Substitutions in a minibinder against a Streptomyces COQ10 START domain protein

The target is the coenzyme Q-binding protein COQ10 START domain-containing protein from Streptomyces hundungensis.

Target sequence: MARRLSSVELDFAESAPVRLTFTTRLAAAPGPVYRALAEEVADTPLWFPSVAAARPLDGGAGREVSLRGGVFFRETIMARDPGARYAYRIDETNAPCVKALLEDWRLRPASSGTAVRWTMAGEGPALFRLAMRAAGPGIGHSFKGAMRKLDRHLAGTRTP

Starting binder: DALDIFLNTFFNGKAFAKAFKREFKEMGGGDIKRTLKAAKKYYNELKGELADLVAADNEDDAELIENYKIALKIAKKEIKILEKKA

Modelled complex:
Amino acid sequence: MARRLSSVELDFAESAPVRLTFTTRLAAAPGPVYRALAEEVADTPLWFPSVAAARPLDGGAGREVSLRGGVFFRETIMARDPGARYAYRIDETNAPCVKALLEDWRLRPASSGTAVRWTMAGEGPALFRLAMRAAGPGIGHSFKGAMRKLDRHLAGTRTP
Amino acid sequence: DALDIFLNTFFNGKAFAKAFKREFKEMGGGDIKRTLKAAKKYYNELKGELADLVAADNEDDAELIENYKIALKIAKKEIKILEKKA
């Protein structure tokens, strides 16, 4: 059953009771990486295996994402800084236990490509907080796999 | 399938036990007695949360209730280990 989550602010990315942060590097430049995350939302399933469908809402001010297991997220976009930052708060989900959730993508130019930092910031009951920490290695593995697929996807598309 | 991966990671006893040990060791600052105190407080939170779910008696919560029972079993085992060291 769908539940409304707490409407946290962008600073929750740093203040949340539980935070998982993952980093990796892509060969693609920050612009194409940002556009894939923030603008080409409907294409997300092409490179992110756990995502079954994604679509923008309200002209890009929101998103709806469905995972293959049946979990969905309805989101408000909190930051849209081209080439640098894309962040969103989850407003509604059928995921159990969670009270607040925000994801923060930060991109920086690297010597050849992009350094990506992805933060999952959350709040919930004791079970949720321990579960999120326990899932960290699995989420990190999935993240790195998804980023490799994104890099291949971007290498397969040409930008003038 | 992503939900299955999350649930398997969540209820993999080894992964949960590692997260429990690391979390409470950090909260205790390496002190066994403080770590044990923090772990017992967390166990009581899990226990209270489970009791609330059981009292609500919502059949949609059956799988979540089982997850709490597994988490409590693991937490109890880790607390016993800490008690032997204290």

All structures and outcomes here are computed predictions, not measurements.

1. The first candidate is E49D, in binder helix 3, where the glutamate packs against target P125 and A126 and hydrogen-bonds to the A126 backbone. With this substitution, predicted affinity slips. Aspartate keeps the hydrogen bond and the P125 contact but loses the packing on A126, presumably because it is shorter.

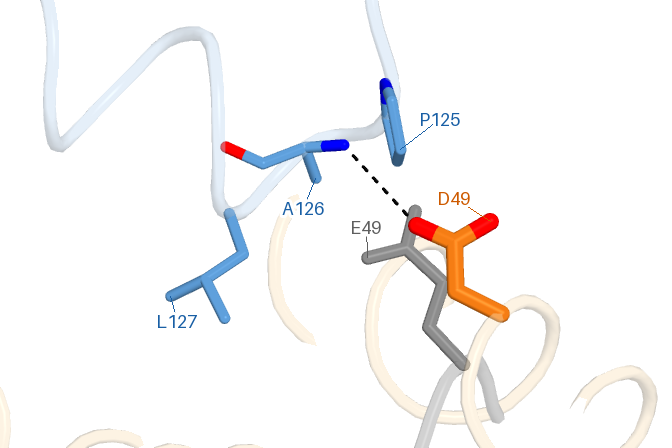
E49D beside target P125, A126 and L127, with the old side chain gray, the new one orange and target residues blue. Here and below, any dashes link polar atoms that lie close in one sampled model; the text goes by what most predictions agree on, which may be fewer bonds.

2. E49N puts a neutral amide in place of that same glutamate. It is predicted to impair binding severely. No reliable pose emerges, so there are no contacts to inspect, but the comparison with aspartate suggests that the negative charge matters.

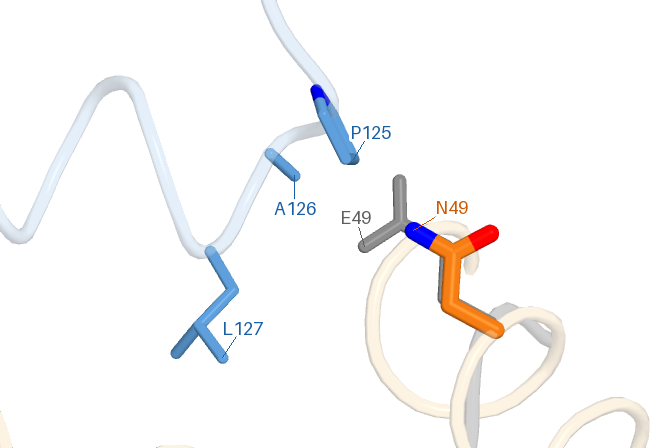
E49N laid onto the template's pose, near target P125, A126 and L127.

3. A19I enlarges a binder helix 2 alanine that rests on target A134. The variant is predicted to bind worse. Isoleucine still rests on A134, so the contacts leave the loss unexplained.

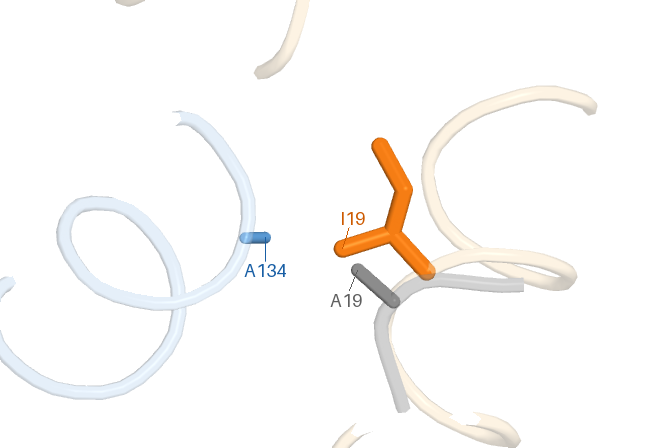
A19I with target A134.

4. Y68V replaces a binder helix 4 tyrosine that packs on target L127. In this mutant, modelled binding is diminished. Valine only grazes L127, apparently lacking the ring's reach. Elsewhere, binder F16 picks up target L127 and binder E23 meets target L130, while binder L46 loses target A126.

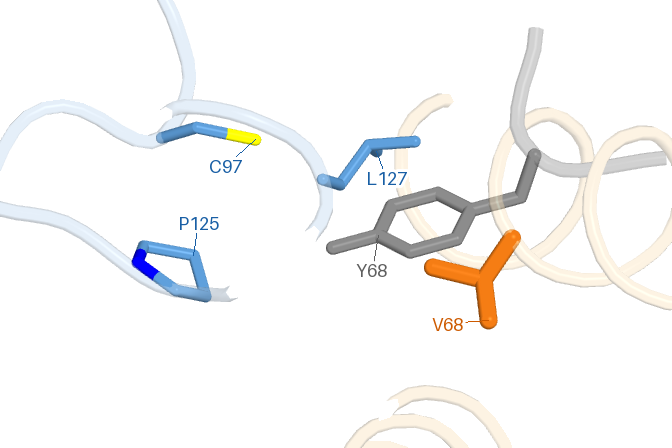
Y68V among target C97, P125 and L127.

5. E49I brings a branched hydrocarbon to the binder position that hydrogen-bonds to target A126. Once it is in place, the binder is expected to hold far more loosely. The complex cannot be modelled with confidence; a likely factor is that isoleucine offers the backbone no polar partner.

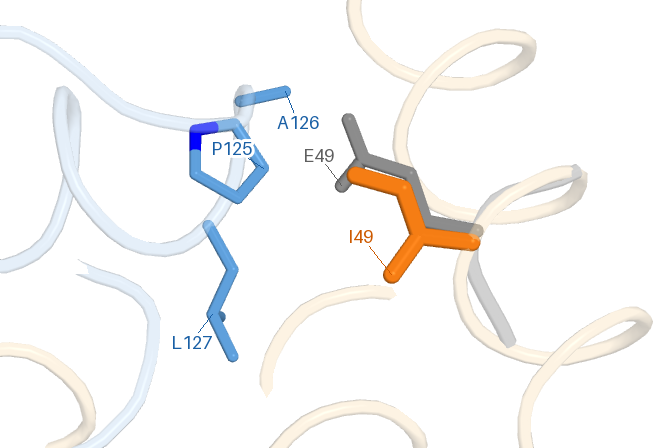
E49I laid onto the template's pose, near target P125, A126 and L127.

6. A2S adds a hydroxyl near the start of binder helix 1, where alanine has no consistent target contact. Here computed affinity falls. Serine just brushes target S50 and I139, and binder E23 gains target L130, none of which clearly accounts for the decline.

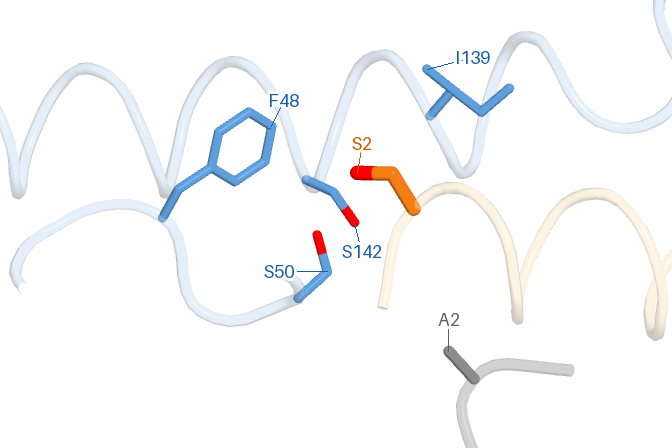
A2S with target F48, S50, I139 and S142.

7. E49L tries leucine in place of the binder glutamate lying against target P125 and A126. This sharply weakens predicted binding, and again the pose is unresolved. A126 begins a target helix, where exposed backbone amides welcome a carboxylate. That would explain why aspartate costs less than any of the neutral replacements.

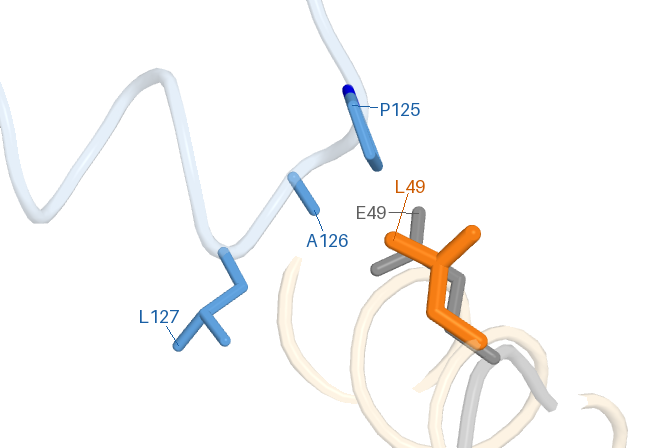
E49L laid onto the template's pose, near target P125, A126 and L127.

8. F16R exchanges a binder helix 2 phenylalanine, packed on target L130, for arginine. The variant is predicted to bind much worse. It yields no trustworthy pose, but a charged group is plausibly a poor substitute for a ring covering leucine.

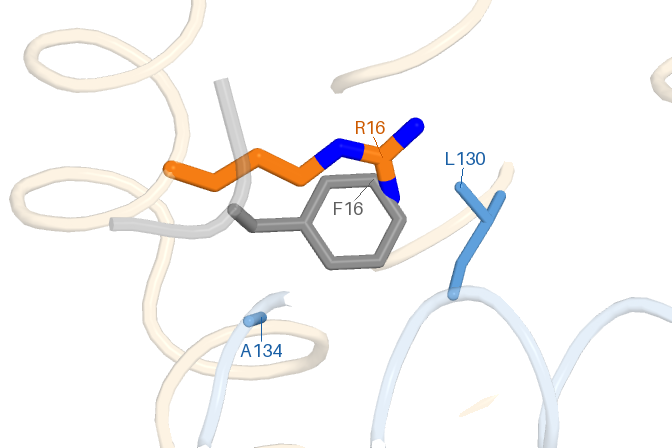
F16R laid onto the template's pose, near target L130 and A134.

9. L3D puts an acid in binder helix 1, where leucine lies against target G69. Predicted binding is roughly preserved in this mutant. Aspartate makes no lasting contact, suggesting that the leucine contributes little at this stage. The template is still the starting binder.

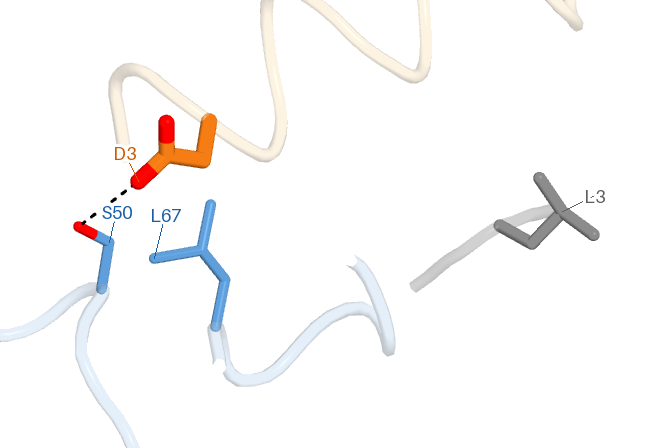
L3D with target S50 and L67.

10. A71H places an imidazole in binder helix 4, where alanine scarcely reaches target L127. With it, the binder is expected to bind far more tightly, and this becomes the template. Histidine packs on L127, probably covering hydrophobic surface that alanine leaves open. Binder helix 1 also resettles, which may contribute: its A2, I5 and F6 gain target G138, A134 and P96, respectively. Meanwhile binder F6, A19 and L46 give up target A135, A134 and A126, respectively.

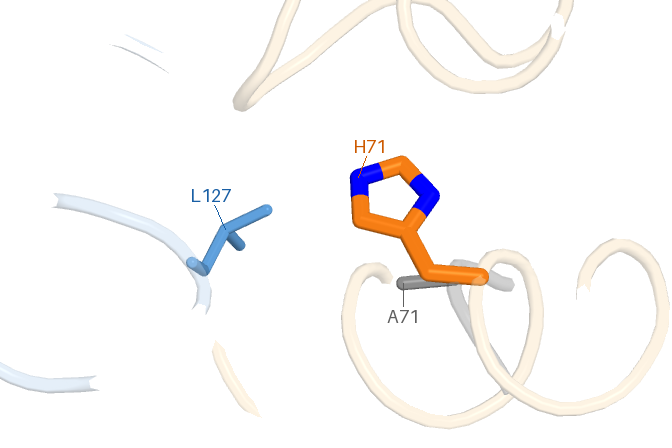
A71H with target L127.

11. L46H, on the new template, replaces a binder helix 3 leucine that also packs on target L127. Modelled affinity drops steeply. The pose shifts, and histidine instead packs against and hydrogen-bonds to target K99, while binder A2, I5 and L7 lose their hold on target G138, A134 and P96. The new bond seems poor compensation for the nonpolar packing.

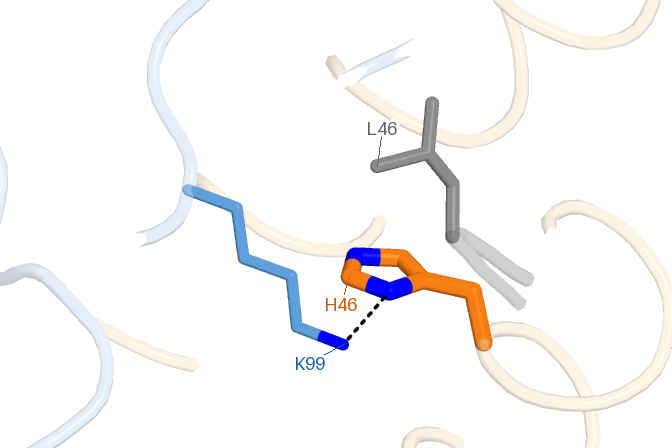
L46H with target K99.

12. E23Y replaces a binder helix 2 glutamate that packs on target L130 and R133 and forms a salt bridge with the arginine. It is predicted to improve binding, and joins A71H in the template. Tyrosine gives up the salt bridge but packs on both residues. Its broad ring may suit the leucine and the arginine's aliphatic stem better.

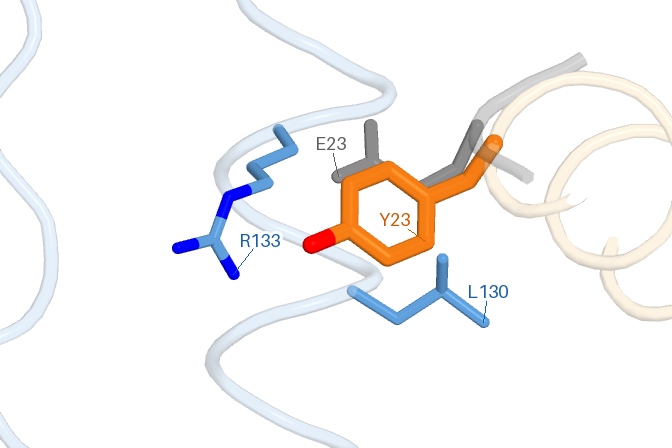
E23Y with target L130 and R133.

13. F6W enlarges a binder helix 1 phenylalanine that now nestles among target P96, F128, A131 and M132. The variant is predicted to bind much worse. Tryptophan keeps only F128 and A131, and binder L3, I5 and T9 lose target G69, A134 and L130. The indole is likely too large to seat without disturbing the helix.

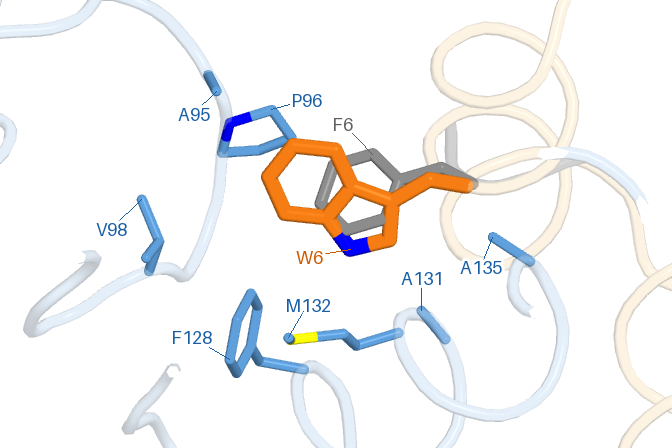
F6W among target P96, F128, A131, M132 and their neighbors.

14. A2I adds bulk to the binder alanine that, in this template, packs on target G138 and I139. Computed binding is greatly diminished in the mutant. Isoleucine keeps I139 but trades G138 for target S142, and binder I5, T9 and F11 lose target A134, L130 and P96. Taken with serine's result on the earlier template, this suggests a preference for a small, nonpolar residue.

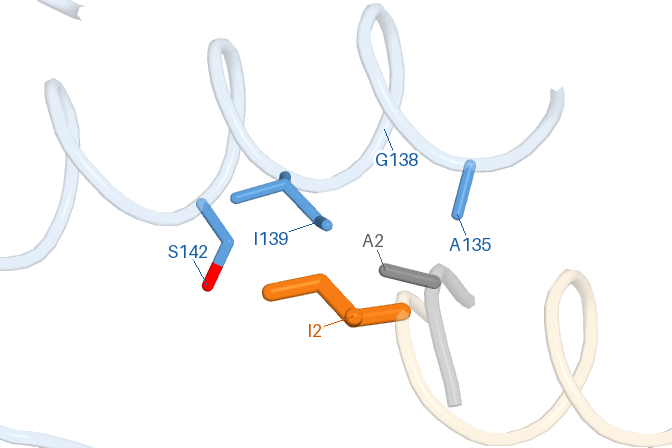
A2I with target A135, G138, I139 and S142.

15. L7K puts lysine in binder helix 1, where leucine packs on target P96. Once this substitution is made, the binder is expected to hold much more loosely, so the template stays unchanged. Lysine leaves P96 and hydrogen-bonds to the backbone of target G69, and binder Y23 gains a hydrogen bond to target R133. Binder L3, T9 and E45, however, lose packing on target G69, L130 and A126. Again, polar gains apparently fail to repay lost packing.

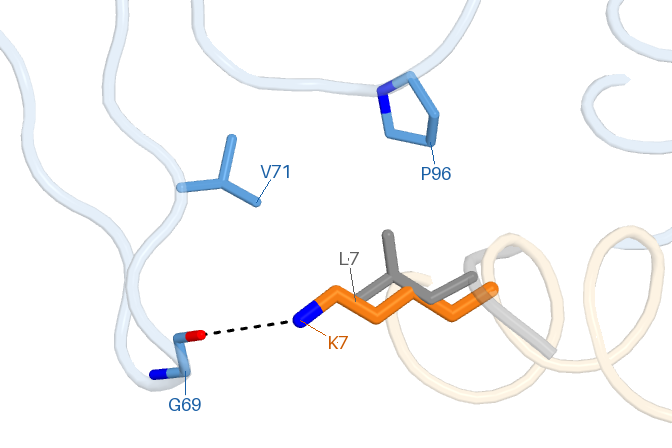
L7K with target G69, V71 and P96.

The best design carries A71H and E23Y. It is predicted to bind far better than the starting binder, through a confidently modelled interface.

Final binder: DALDIFLNTFFNGKAFAKAFKRYFKEMGGGDIKRTLKAAKKYYNELKGELADLVAADNEDDAELIENYKIHLKIAKKEIKILEKKA

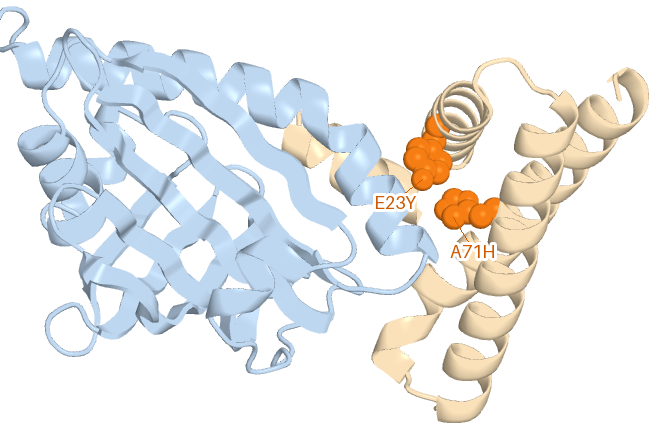
The final complex, with the target pale blue, the binder pale orange and the substituted side chains as orange spheres.

The predictions favor a binder that covers the nonpolar face of the target helix beginning at A126, along with the neighboring P96 loop. Around target L127, they favor leucine at binder position 46 and rings at 68 and 71. Target L130 suits binder F16 and Y23, the latter outdoing a salt bridge to target R133. Near target P96, binder F6 and L7 are worth keeping; binder F10 spans this loop and the helix, though it is untested. The clearest polar preference is for glutamate at binder position 49, bonded to the target's A126 backbone.

The models argue against extra bulk at binder positions 2, 6 and 19, serine at 2, a shorter side chain at 68, a neutral residue at 49, and charged or polar replacements at 7, 16 and 46. Binder position 3 looks more forgiving, at least toward aspartate in the starting design.